Redesigning an antibody against ribosomal protein uL29

We start with an antibody Fv modelled against the helices of uL29, a protein of the large ribosomal subunit, here from Verrucomicrobiota.

Target: MATTKKHPFAELTAKELEAKIRDLKEESFALRLQKATGQLENTARIRTVRRDLARAMTFLNARQEA

Starting design: VH: QVQLQESGPGLVKPSETLSLTCTVSGGSITAGNPFWGWIRQPPGKGLEWIGSIFHTGVTSYNPSLKSRVTISVDTSKNQFSLKMNSMTAADTAVYYCAREAHGSGGGGGSSRYTFFDYWGQGTLVTVSS VL: QSALTQPPSVSGAPGQRVAISCTGSSASVLYGLPVHWYQQLPRTAPKLLIYGSSKRASGVPDRFSGSQSGTSASLVITGLQPEDEADYFCQSEDLIEEMQVFGTGTKVTVL

Predicted starting complex, target first:
């Protein structure tokens, strides 16, 4: 069976991770407003964005400490 | 110009429920689609966000308070309200309502955010037996 | 606990420059949401001073300025005046914890 693959963020540079984080933050704001206005069809996307933000920040922090 | 005013009792007994209302005047609670927030400040201490509500009734809450907080809105009265259950002495604070407005930091919507542009004067709530 | 840390106090003589830092934790506000600043005069409600990292609210003198880089933001007061003696709070959003976060607060004393 497949064990663990590296997360795609593991291969990003610090600059690429910063760009990803910025994009996820923009999406997070849009999702908050879409939810508030009743326009959000995919509520699972909120959790996915939150999870991806946490991962990207973890990988970015590891690069800056190394 | 939008103005906010908190109202409610200033004294609450331990274990009882706090109930506060914020009345918005000088503009509609729906105008510009802001969020509406409750923030508190224990005497001599910092500010703590309790939660926010949109005029549709959709809420967000501080995770540490979520289990005992309910925020509601009544657009016909231009008001929103806070209920906080199971009050203790640690909940003694000045309670503020505020408008949570939108902004963007630059081009293309790449820096969207909210901030609290208008605040009520605050009401002191003391929890004491 | 606040994820935004400020010095407890700063002071300066009239006419001087003071700076207040606001520093986010690595897990919360590190990368990119603007920081906003509020002035709280004694026994009053907070008042918006700076939003979007650097934009002054209406009626705020240009001796107040804000900036932000990475995980840190700064409020600078030049030409310090006696009426600037107040508490100052930064604020931003923690998208992971899904909450609004205020800084620990800084008392500015005018000597």
């Amino acid at each position: 069976m497949a064990t663990t693959k590296k997360h795609p963020f593991a291969e990003l540079t610090a600059k690429e991770l910063e760009a990803k984080i910025r994009d996820l933050k923009e999406e997070s704001f849009a999702l908050r407003l879409q939810k508030a206005t009743g326009q959000l069809e995919n509520t699972a996307r909120i959790r996915t964005v939150r999870r991806d933000l946490a991962r990207a920040m973890t990988f970015l922090n590891a690069r800056q400490e190394a | 110009q939008v103005q906010l005013q908190e109202s409610g009792p200033g004294l609450v007994k331990p274990s009882e429920t706090l109930s506060l209302t914020c009345t918005v005047s000088g503009g509609s609670i729906t105008a510009g689609n802001p969020f509406w927030g409750w923030i508190r400040q224990p005497p001599g201490k910092g500010l703590e966000w309790i939660g926010s509500i949109f005029h549709t009734g959709v809420t967000s809450y501080n995770p540490s308070l979520k289990s005992r907080v309910t925020i509601s809105v009544d657009t016909s009265k231009n008001q929103f309200s806070l209920k906080m259950n199971s009050m203790t002495a640690a909940d003694t604070a000045v309670y503020y309502c505020a408008r949570e407005a939108h902004g963007s930091g630059g081009g293309g919507g790449s820096s969207r955010y909210t901030f609290f542009d208008y605040w009520g004067q605050g009401t002191l709530v003391t929890v004491s037996s | 606990q606040s994820a935004l840390t400020q010095p407890p106090s700063v002071s300066g003589a009239p006419g001087q420059r003071v700076a207040i830092s606001c520093t986010g934790s690595s897990a919360s506000v590190l990368y990119g949401l603007p920081v906003h600043w509020y002035q709280q005069l004694p026994r009053t409600a907070p008042k918006l001073l700076i939003y979007g990292s650097s934009k002054r609210a209406s009626g705020v003198p240009d001796r107040f300025s804000g900036s932000q880089s990475g995980t840190s933001a700064s409020l600078v007061i030049t030409g310090l005046q006696p009426e600037d003696e107040a508490d100052y709070f930064c604020q931003s959003e923690d998208l992971i914890e899904e909450m609004q976060v205020f800084g620990t607060g800084t008392k500015v004393t005018v000597l």

H: and L: mark the antibody's heavy and light chains, numbered sequentially along each, and unprefixed residues belong to the target. The heavy-chain loops cover Phe29, Arg32 and the stretch from Lys35 to Thr37. The light-chain loops lie against Lys25 and a second patch running from Arg50 to Gln64. Every structure and outcome here is a computer prediction, not a measurement. Each round mutates the working design, the best so far, and is compared with it.

Round 1. H:Val58→Ser replaces a CDR-H2 side chain resting on Lys35 and Ala36. Predicted binding is essentially unchanged, so we keep valine. Serine still reaches Ala36, and L:Ile96 picks up Leu53; the lost Lys35 contact seems to matter little.

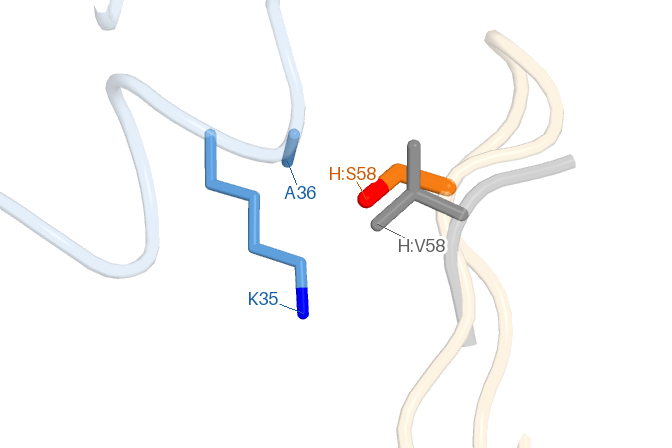
H:Val58→Ser beside Lys35 and Ala36, with the old side chain gray, the new one orange and target residues blue. Each close-up shows one of several predicted models, with close polar atoms joined by dashes; the text goes by what most predictions agree on, which may be fewer bonds.

Round 2. Next comes H:Ser111→Leu in CDR-H3, where serine only grazes Glu26. The variant is expected to be a stronger binder and becomes the working design. Leucine lies against Lys25 and Glu26. Charged side chains have hydrocarbon stems, and covering these probably explains the gain.

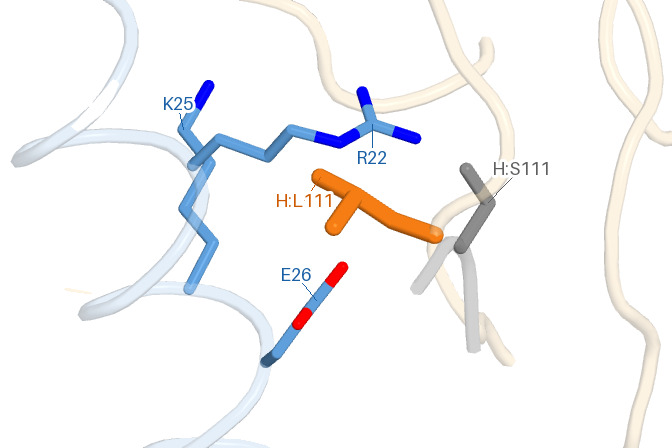
H:Ser111→Leu with Arg22, Lys25 and Glu26.

Round 3. H:Ser52→Pro alters a CDR-H2 residue just brushing Arg32. This is computed to be unfavorable, and serine stays. Proline brushes Arg32 too, so the contacts offer no explanation; its ring may strain the local backbone.

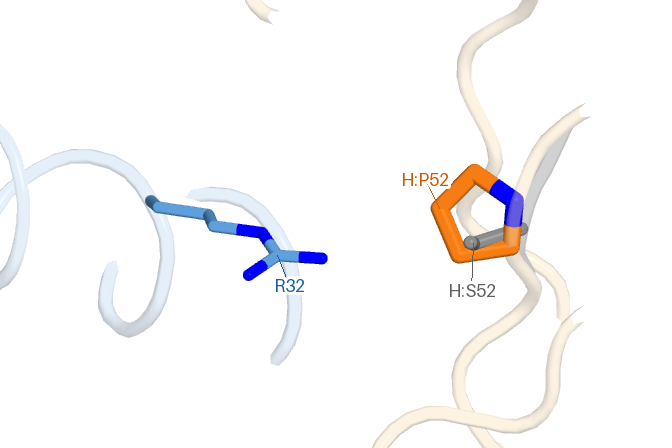
H:Ser52→Pro near Arg32.

Round 4. H:Ser110→Gly removes a CDR-H3 side chain that hydrogen-bonds to Arg22. The model rates the two about equally, and we retain serine. Glycine only skims Arg22 and Glu26, but the backbone of H:Gly109 now bonds to Arg22, perhaps compensating.

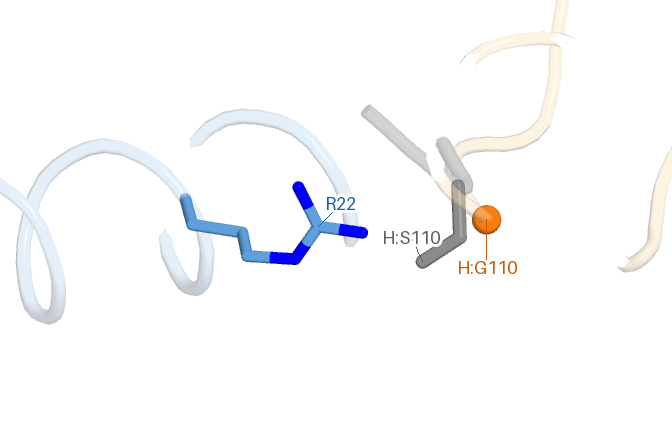
H:Ser110→Gly near Arg22.

Round 5. In CDR-L3 we try L:Ile96→Thr. Isoleucine sits against Ala54, and its backbone hydrogen-bonds to Arg50. The result is less likely to bind, by the model, and is dropped. Threonine keeps both contacts and adds Leu53, while H:Thr114 trades its Arg32 hydrogen bond for contact with Phe29. Possibly a hydroxyl suits this nonpolar patch poorly.

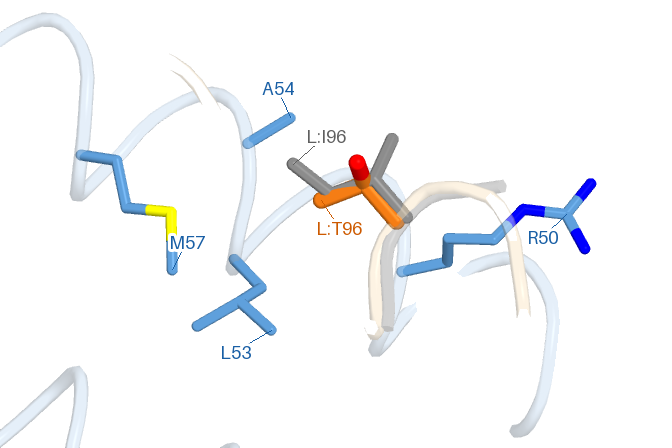
L:Ile96→Thr with Arg50, Leu53, Ala54 and Met57.

Round 6. H:Phe54→Ile takes away a CDR-H2 ring lying over Ala36 and Thr37. We expect a much weaker binder and keep phenylalanine. The model cannot place the variant reliably. A broad, flat ring presumably covers these small residues better than a branched side chain can.

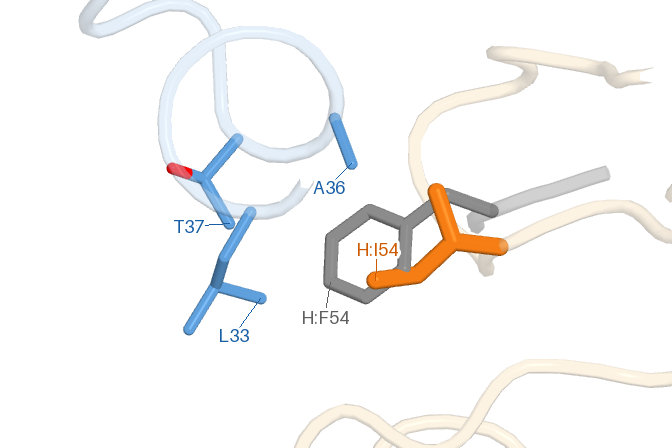
H:Phe54→Ile with Leu33, Ala36 and Thr37.

Round 7. L:Ile96→Glu puts a charge on the residue touching Arg50 and Ala54. It is computed to be strongly unfavorable, and we discard it. Glutamate hardly reaches either, the backbone hydrogen bond disappears, and H:Thr114 again shifts from Arg32 to Phe29. No salt bridge forms with Arg50, suggesting that nonpolar fit counts for more here than opposite charge.

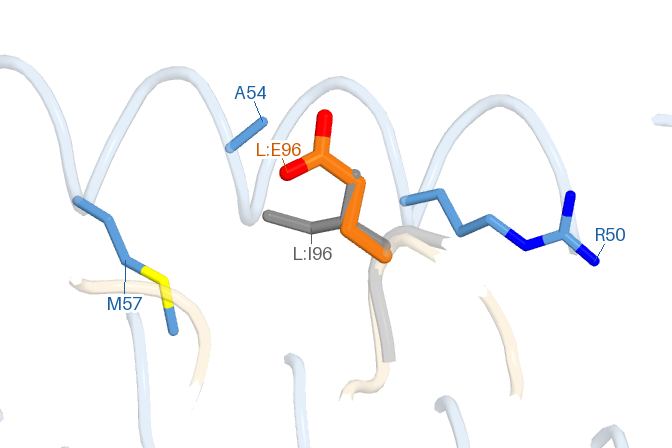
L:Ile96→Glu with Arg50, Ala54 and Met57.

Round 8. Here we combine H:Thr56→Pro/H:Leu111→Met/L:Tyr31→Asp. The threonine hydrogen-bonds to the Ala36 backbone, and the leucine covers Lys25 and Glu26. The tyrosine contacts Leu60 and bonds to Gln64 and, through its backbone, Lys25. By the model, binding becomes far less likely, so none is kept. There is no dependable pose to inspect, and with three contact sites disturbed we cannot apportion the loss.

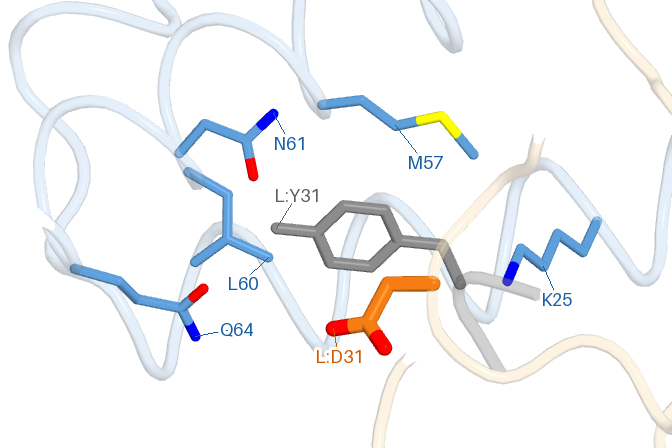
L:Tyr31→Asp laid onto the earlier design's pose, with Lys25, Met57, Leu60, Asn61 and Gln64.

Round 9. H:Phe35→Leu changes the CDR-H1 ring that meets Arg32 and Ala36. A much weaker binder is expected, and the ring stays. The predicted pose becomes uncertain. Leucine is also hydrophobic, so size or aromaticity probably matters, as an aromatic face can lie favorably against arginine.

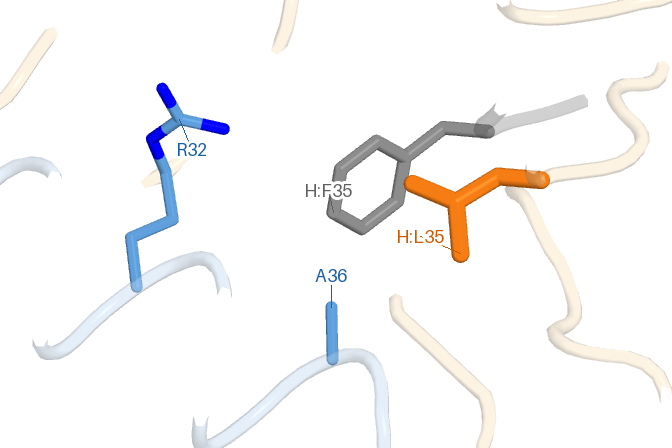
H:Phe35→Leu with Arg32 and Ala36.

Round 10. In H:Tyr113→Val/L:Ser26→Gln/L:Ser28→Trp, the original residues do little: H:Tyr113 grazes Phe29, L:Ser28 grazes Met57, and L:Ser26 has no consistent partner. The set is computed to be roughly neutral and is not adopted. Tryptophan settles on Met57, while valine and glutamine make no lasting contact. H:Phe54 gains Leu33, and H:Thr114 loses its Arg32 bond. These changes may be minor, or may cancel.

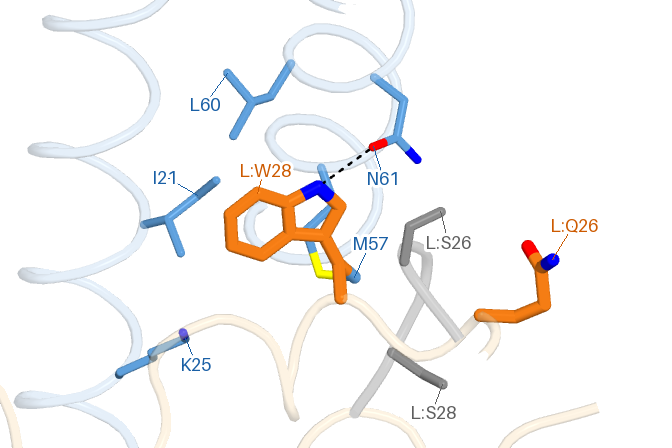
L:Ser28→Trp and L:Ser26→Gln with Ile21, Lys25, Met57, Leu60 and Asn61.

Round 11. H:Gly109→Ser/H:Arg112→Ile/L:Ile96→Leu alters, respectively, a light touch on Arg22, packing against Phe29, and the contacts with Arg50 and Ala54. Together they are computed to be highly unfavorable, and we leave them behind. No reliable pose emerges. Lost loop flexibility, arginine's long reach or altered branching could each be responsible.

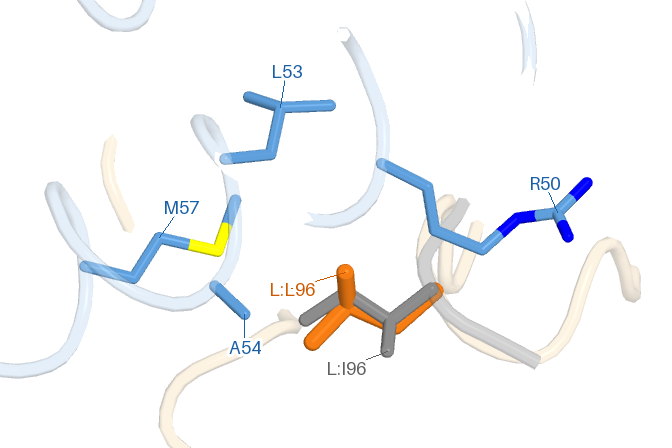
L:Ile96→Leu with Arg50, Leu53, Ala54 and Met57.

Round 12. L:Ile96→Asn offers a neutral amide at the position against Arg50 and Ala54. The variant is much less likely to bind, by the model, and is rejected. Asparagine makes only glancing contact, the backbone hydrogen bond goes, and L:Glu98 stops packing against Arg50. Even uncharged polarity appears costly here.

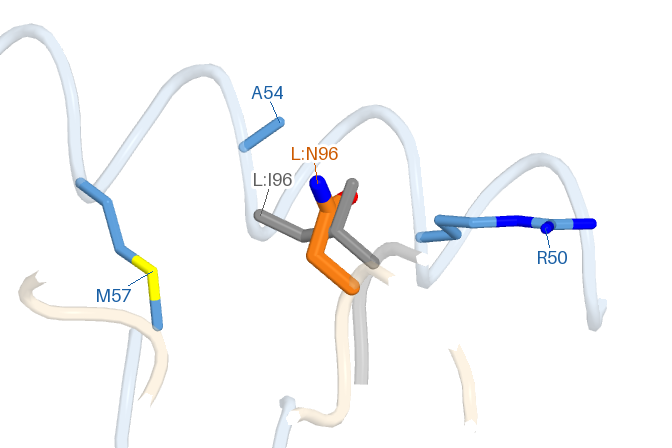
L:Ile96→Asn with Arg50, Ala54 and Met57.

Round 13. L:Ile96→Val shortens that same side chain, next to Arg50 and Ala54, by one carbon. Expected binding holds about level, and isoleucine remains. Valine preserves the backbone bond and touches Leu53 and Ala54. Isoleucine, valine and threonine all branch at the beta carbon and all keep this bond, so shape may position the loop while nonpolar character improves the fit.

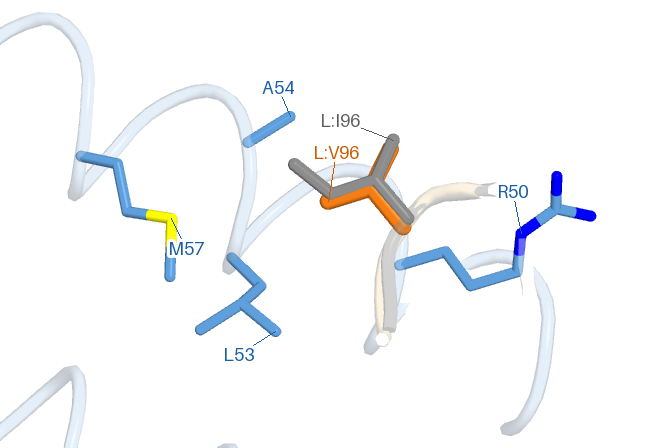
L:Ile96→Val with Arg50, Leu53, Ala54 and Met57.

Round 14. H:Thr56→Ile removes the hydroxyl from the residue hydrogen-bonded to the Ala36 backbone. The prediction is a far weaker binder, so threonine stays. The model no longer settles on a pose. Isoleucine keeps the branching but cannot make that bond, which is the likely cause, although its extra bulk could contribute.

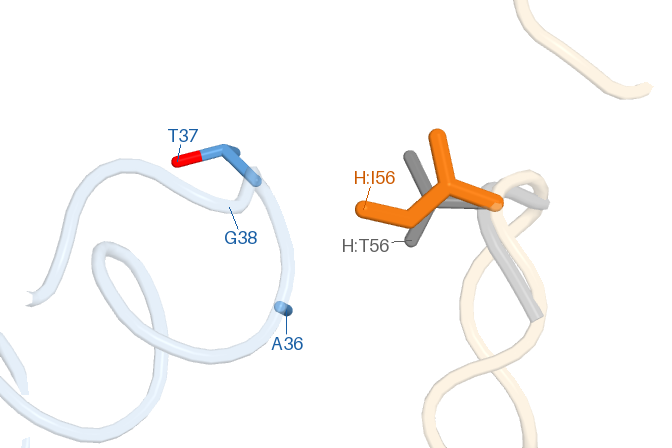
H:Thr56→Ile with Ala36, Thr37 and Gly38.

Round 15. Consider H:Phe35→Asp/H:Glu100→Ser/L:Leu95→Val. The phenylalanine lies against Arg32 and Ala36, the glutamate forms a salt bridge with Arg32, and the leucine nestles among Lys25, Ser28 and Leu53. This combination is computed to be very unfavorable and is set aside. Its pose is unreliable. Losing the ring could suffice, given round 9, so we learn little about the other mutations.

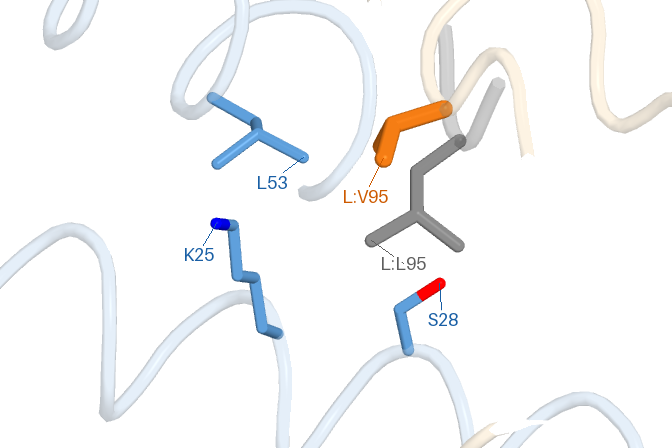
L:Leu95→Val laid onto the earlier design's pose, with Lys25, Ser28 and Leu53.

Round 16. Now take H:Ser60→Asp/H:His102→Tyr/L:Leu33→Gln. The serine skims Arg32, the histidine currently only brushes Phe29 and Leu33, and the leucine rests on Lys25. This variant is more likely to bind, by the model, and becomes the working design. Aspartate forms salt bridges with Arg32 and Lys35, tyrosine packs against Phe29 and Leu33, and glutamine hydrogen-bonds to Lys25. H:Phe35 also reaches Leu33, though H:Thr114 loses its Arg32 bond. Each new side chain plausibly complements its partners, but credit belongs to the set.

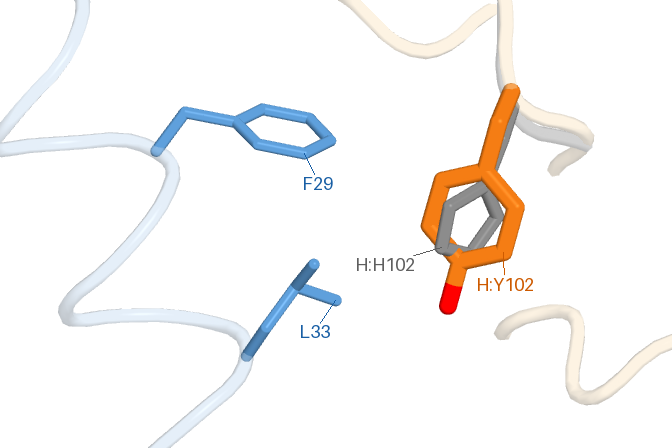
H:His102→Tyr with Phe29 and Leu33.

Round 17. We turn to H:Arg112→Met/L:Ala27→Ser/L:Gly32→Lys. The arginine now holds Glu26 by a salt bridge and a backbone hydrogen bond, besides contacting Phe29. The alanine grazes Met57, and the glycine Lys25. We expect a much weaker binder and keep none of them. Methionine retains only Phe29. Serine bonds to Asn61, lysine pairs with Glu18, L:Ser28 meets Met57 and H:Thr114 regains Arg32. Losing Glu26 may outweigh all this, though replacing glycine could also distort CDR-L1.

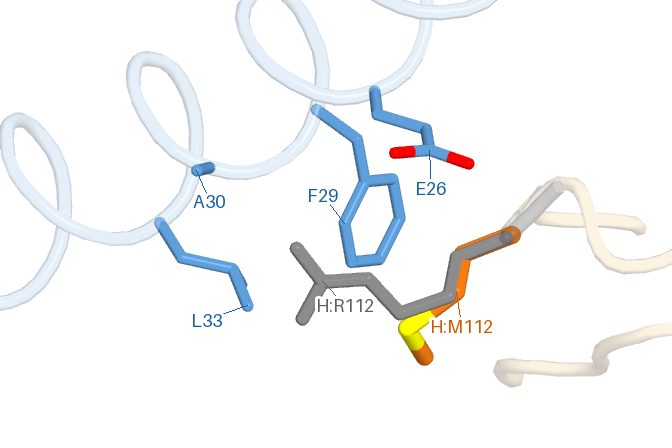
H:Arg112→Met with Glu26, Phe29, Ala30 and Leu33.

Round 18. In H:Ser110→Gly/L:Tyr31→Arg/L:Ile96→Asp, the serine lightly touches Glu26. The tyrosine packs against Glu18 and Leu60 and bonds to Glu18, Lys25 and Gln64, while the isoleucine engages Arg50, Leu53 and Ala54. Binding is far less likely, by the model, and the working design stands. Glycine still grazes Glu26. Arginine keeps the Lys25 and Gln64 bonds and adds Asn61, but loses Glu18 and Leu60. Aspartate gives up the backbone bond and close packing, and neighboring L:Leu95 loses Ser28. The earlier polar substitutions make aspartate a likely culprit, without clearing arginine.

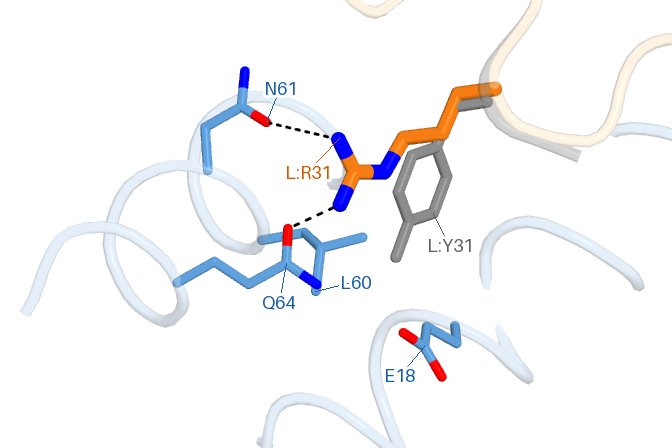
L:Tyr31→Arg with Glu18, Leu60, Asn61 and Gln64.

The best design overall comes from round 16 and carries H:Ser60→Asp/H:His102→Tyr/H:Ser111→Leu/L:Leu33→Gln. It is expected to be a much stronger binder than the start, and its interface is predicted with confidence.

Final design: VH: QVQLQESGPGLVKPSETLSLTCTVSGGSITAGNPFWGWIRQPPGKGLEWIGSIFHTGVTDYNPSLKSRVTISVDTSKNQFSLKMNSMTAADTAVYYCAREAYGSGGGGGSLRYTFFDYWGQGTLVTVSS VL: QSALTQPPSVSGAPGQRVAISCTGSSASVLYGQPVHWYQQLPRTAPKLLIYGSSKRASGVPDRFSGSQSGTSASLVITGLQPEDEADYFCQSEDLIEEMQVFGTGTKVTVL

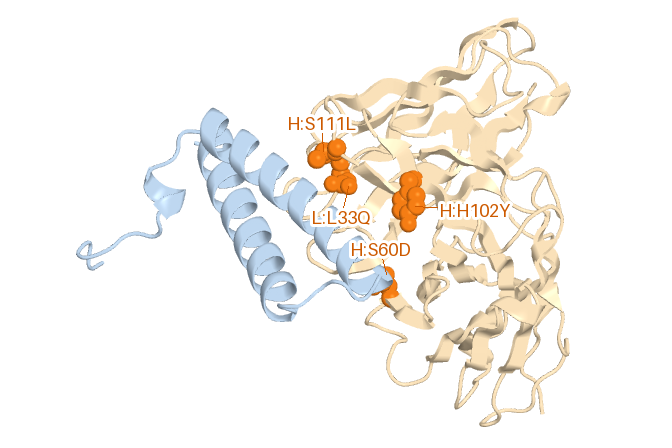
The final complex, with the target pale blue, the binder pale orange and side chains that differ from the start as orange spheres.

So what does this target want? Around Arg32, Ala36 and Thr37, the predictions favor aromatic rings at H:35 and H:54 and a small hydrogen-bonding side chain at H:56. They favor leucine at H:111 over Lys25 and Glu26, and isoleucine or valine at L:96 against Leu53 and Ala54. As a group, they favor aspartate at H:60 facing Arg32 and Lys35, tyrosine at H:102 on Phe29 and Leu33, and glutamine at L:33 for Lys25.

H:Glu100, H:Arg112, L:Tyr31 and L:Leu95 also carry the modelled interface and look worth keeping, though they were changed only in combinations; L:Glu98, paired with Arg50, was never changed. H:58 and H:110 appear to tolerate smaller residues. The predictions argue against aliphatic replacements for the two phenylalanines, losing the H:56 hydroxyl, proline at H:52, and polar or acidic side chains at L:96, even with Arg50 next door.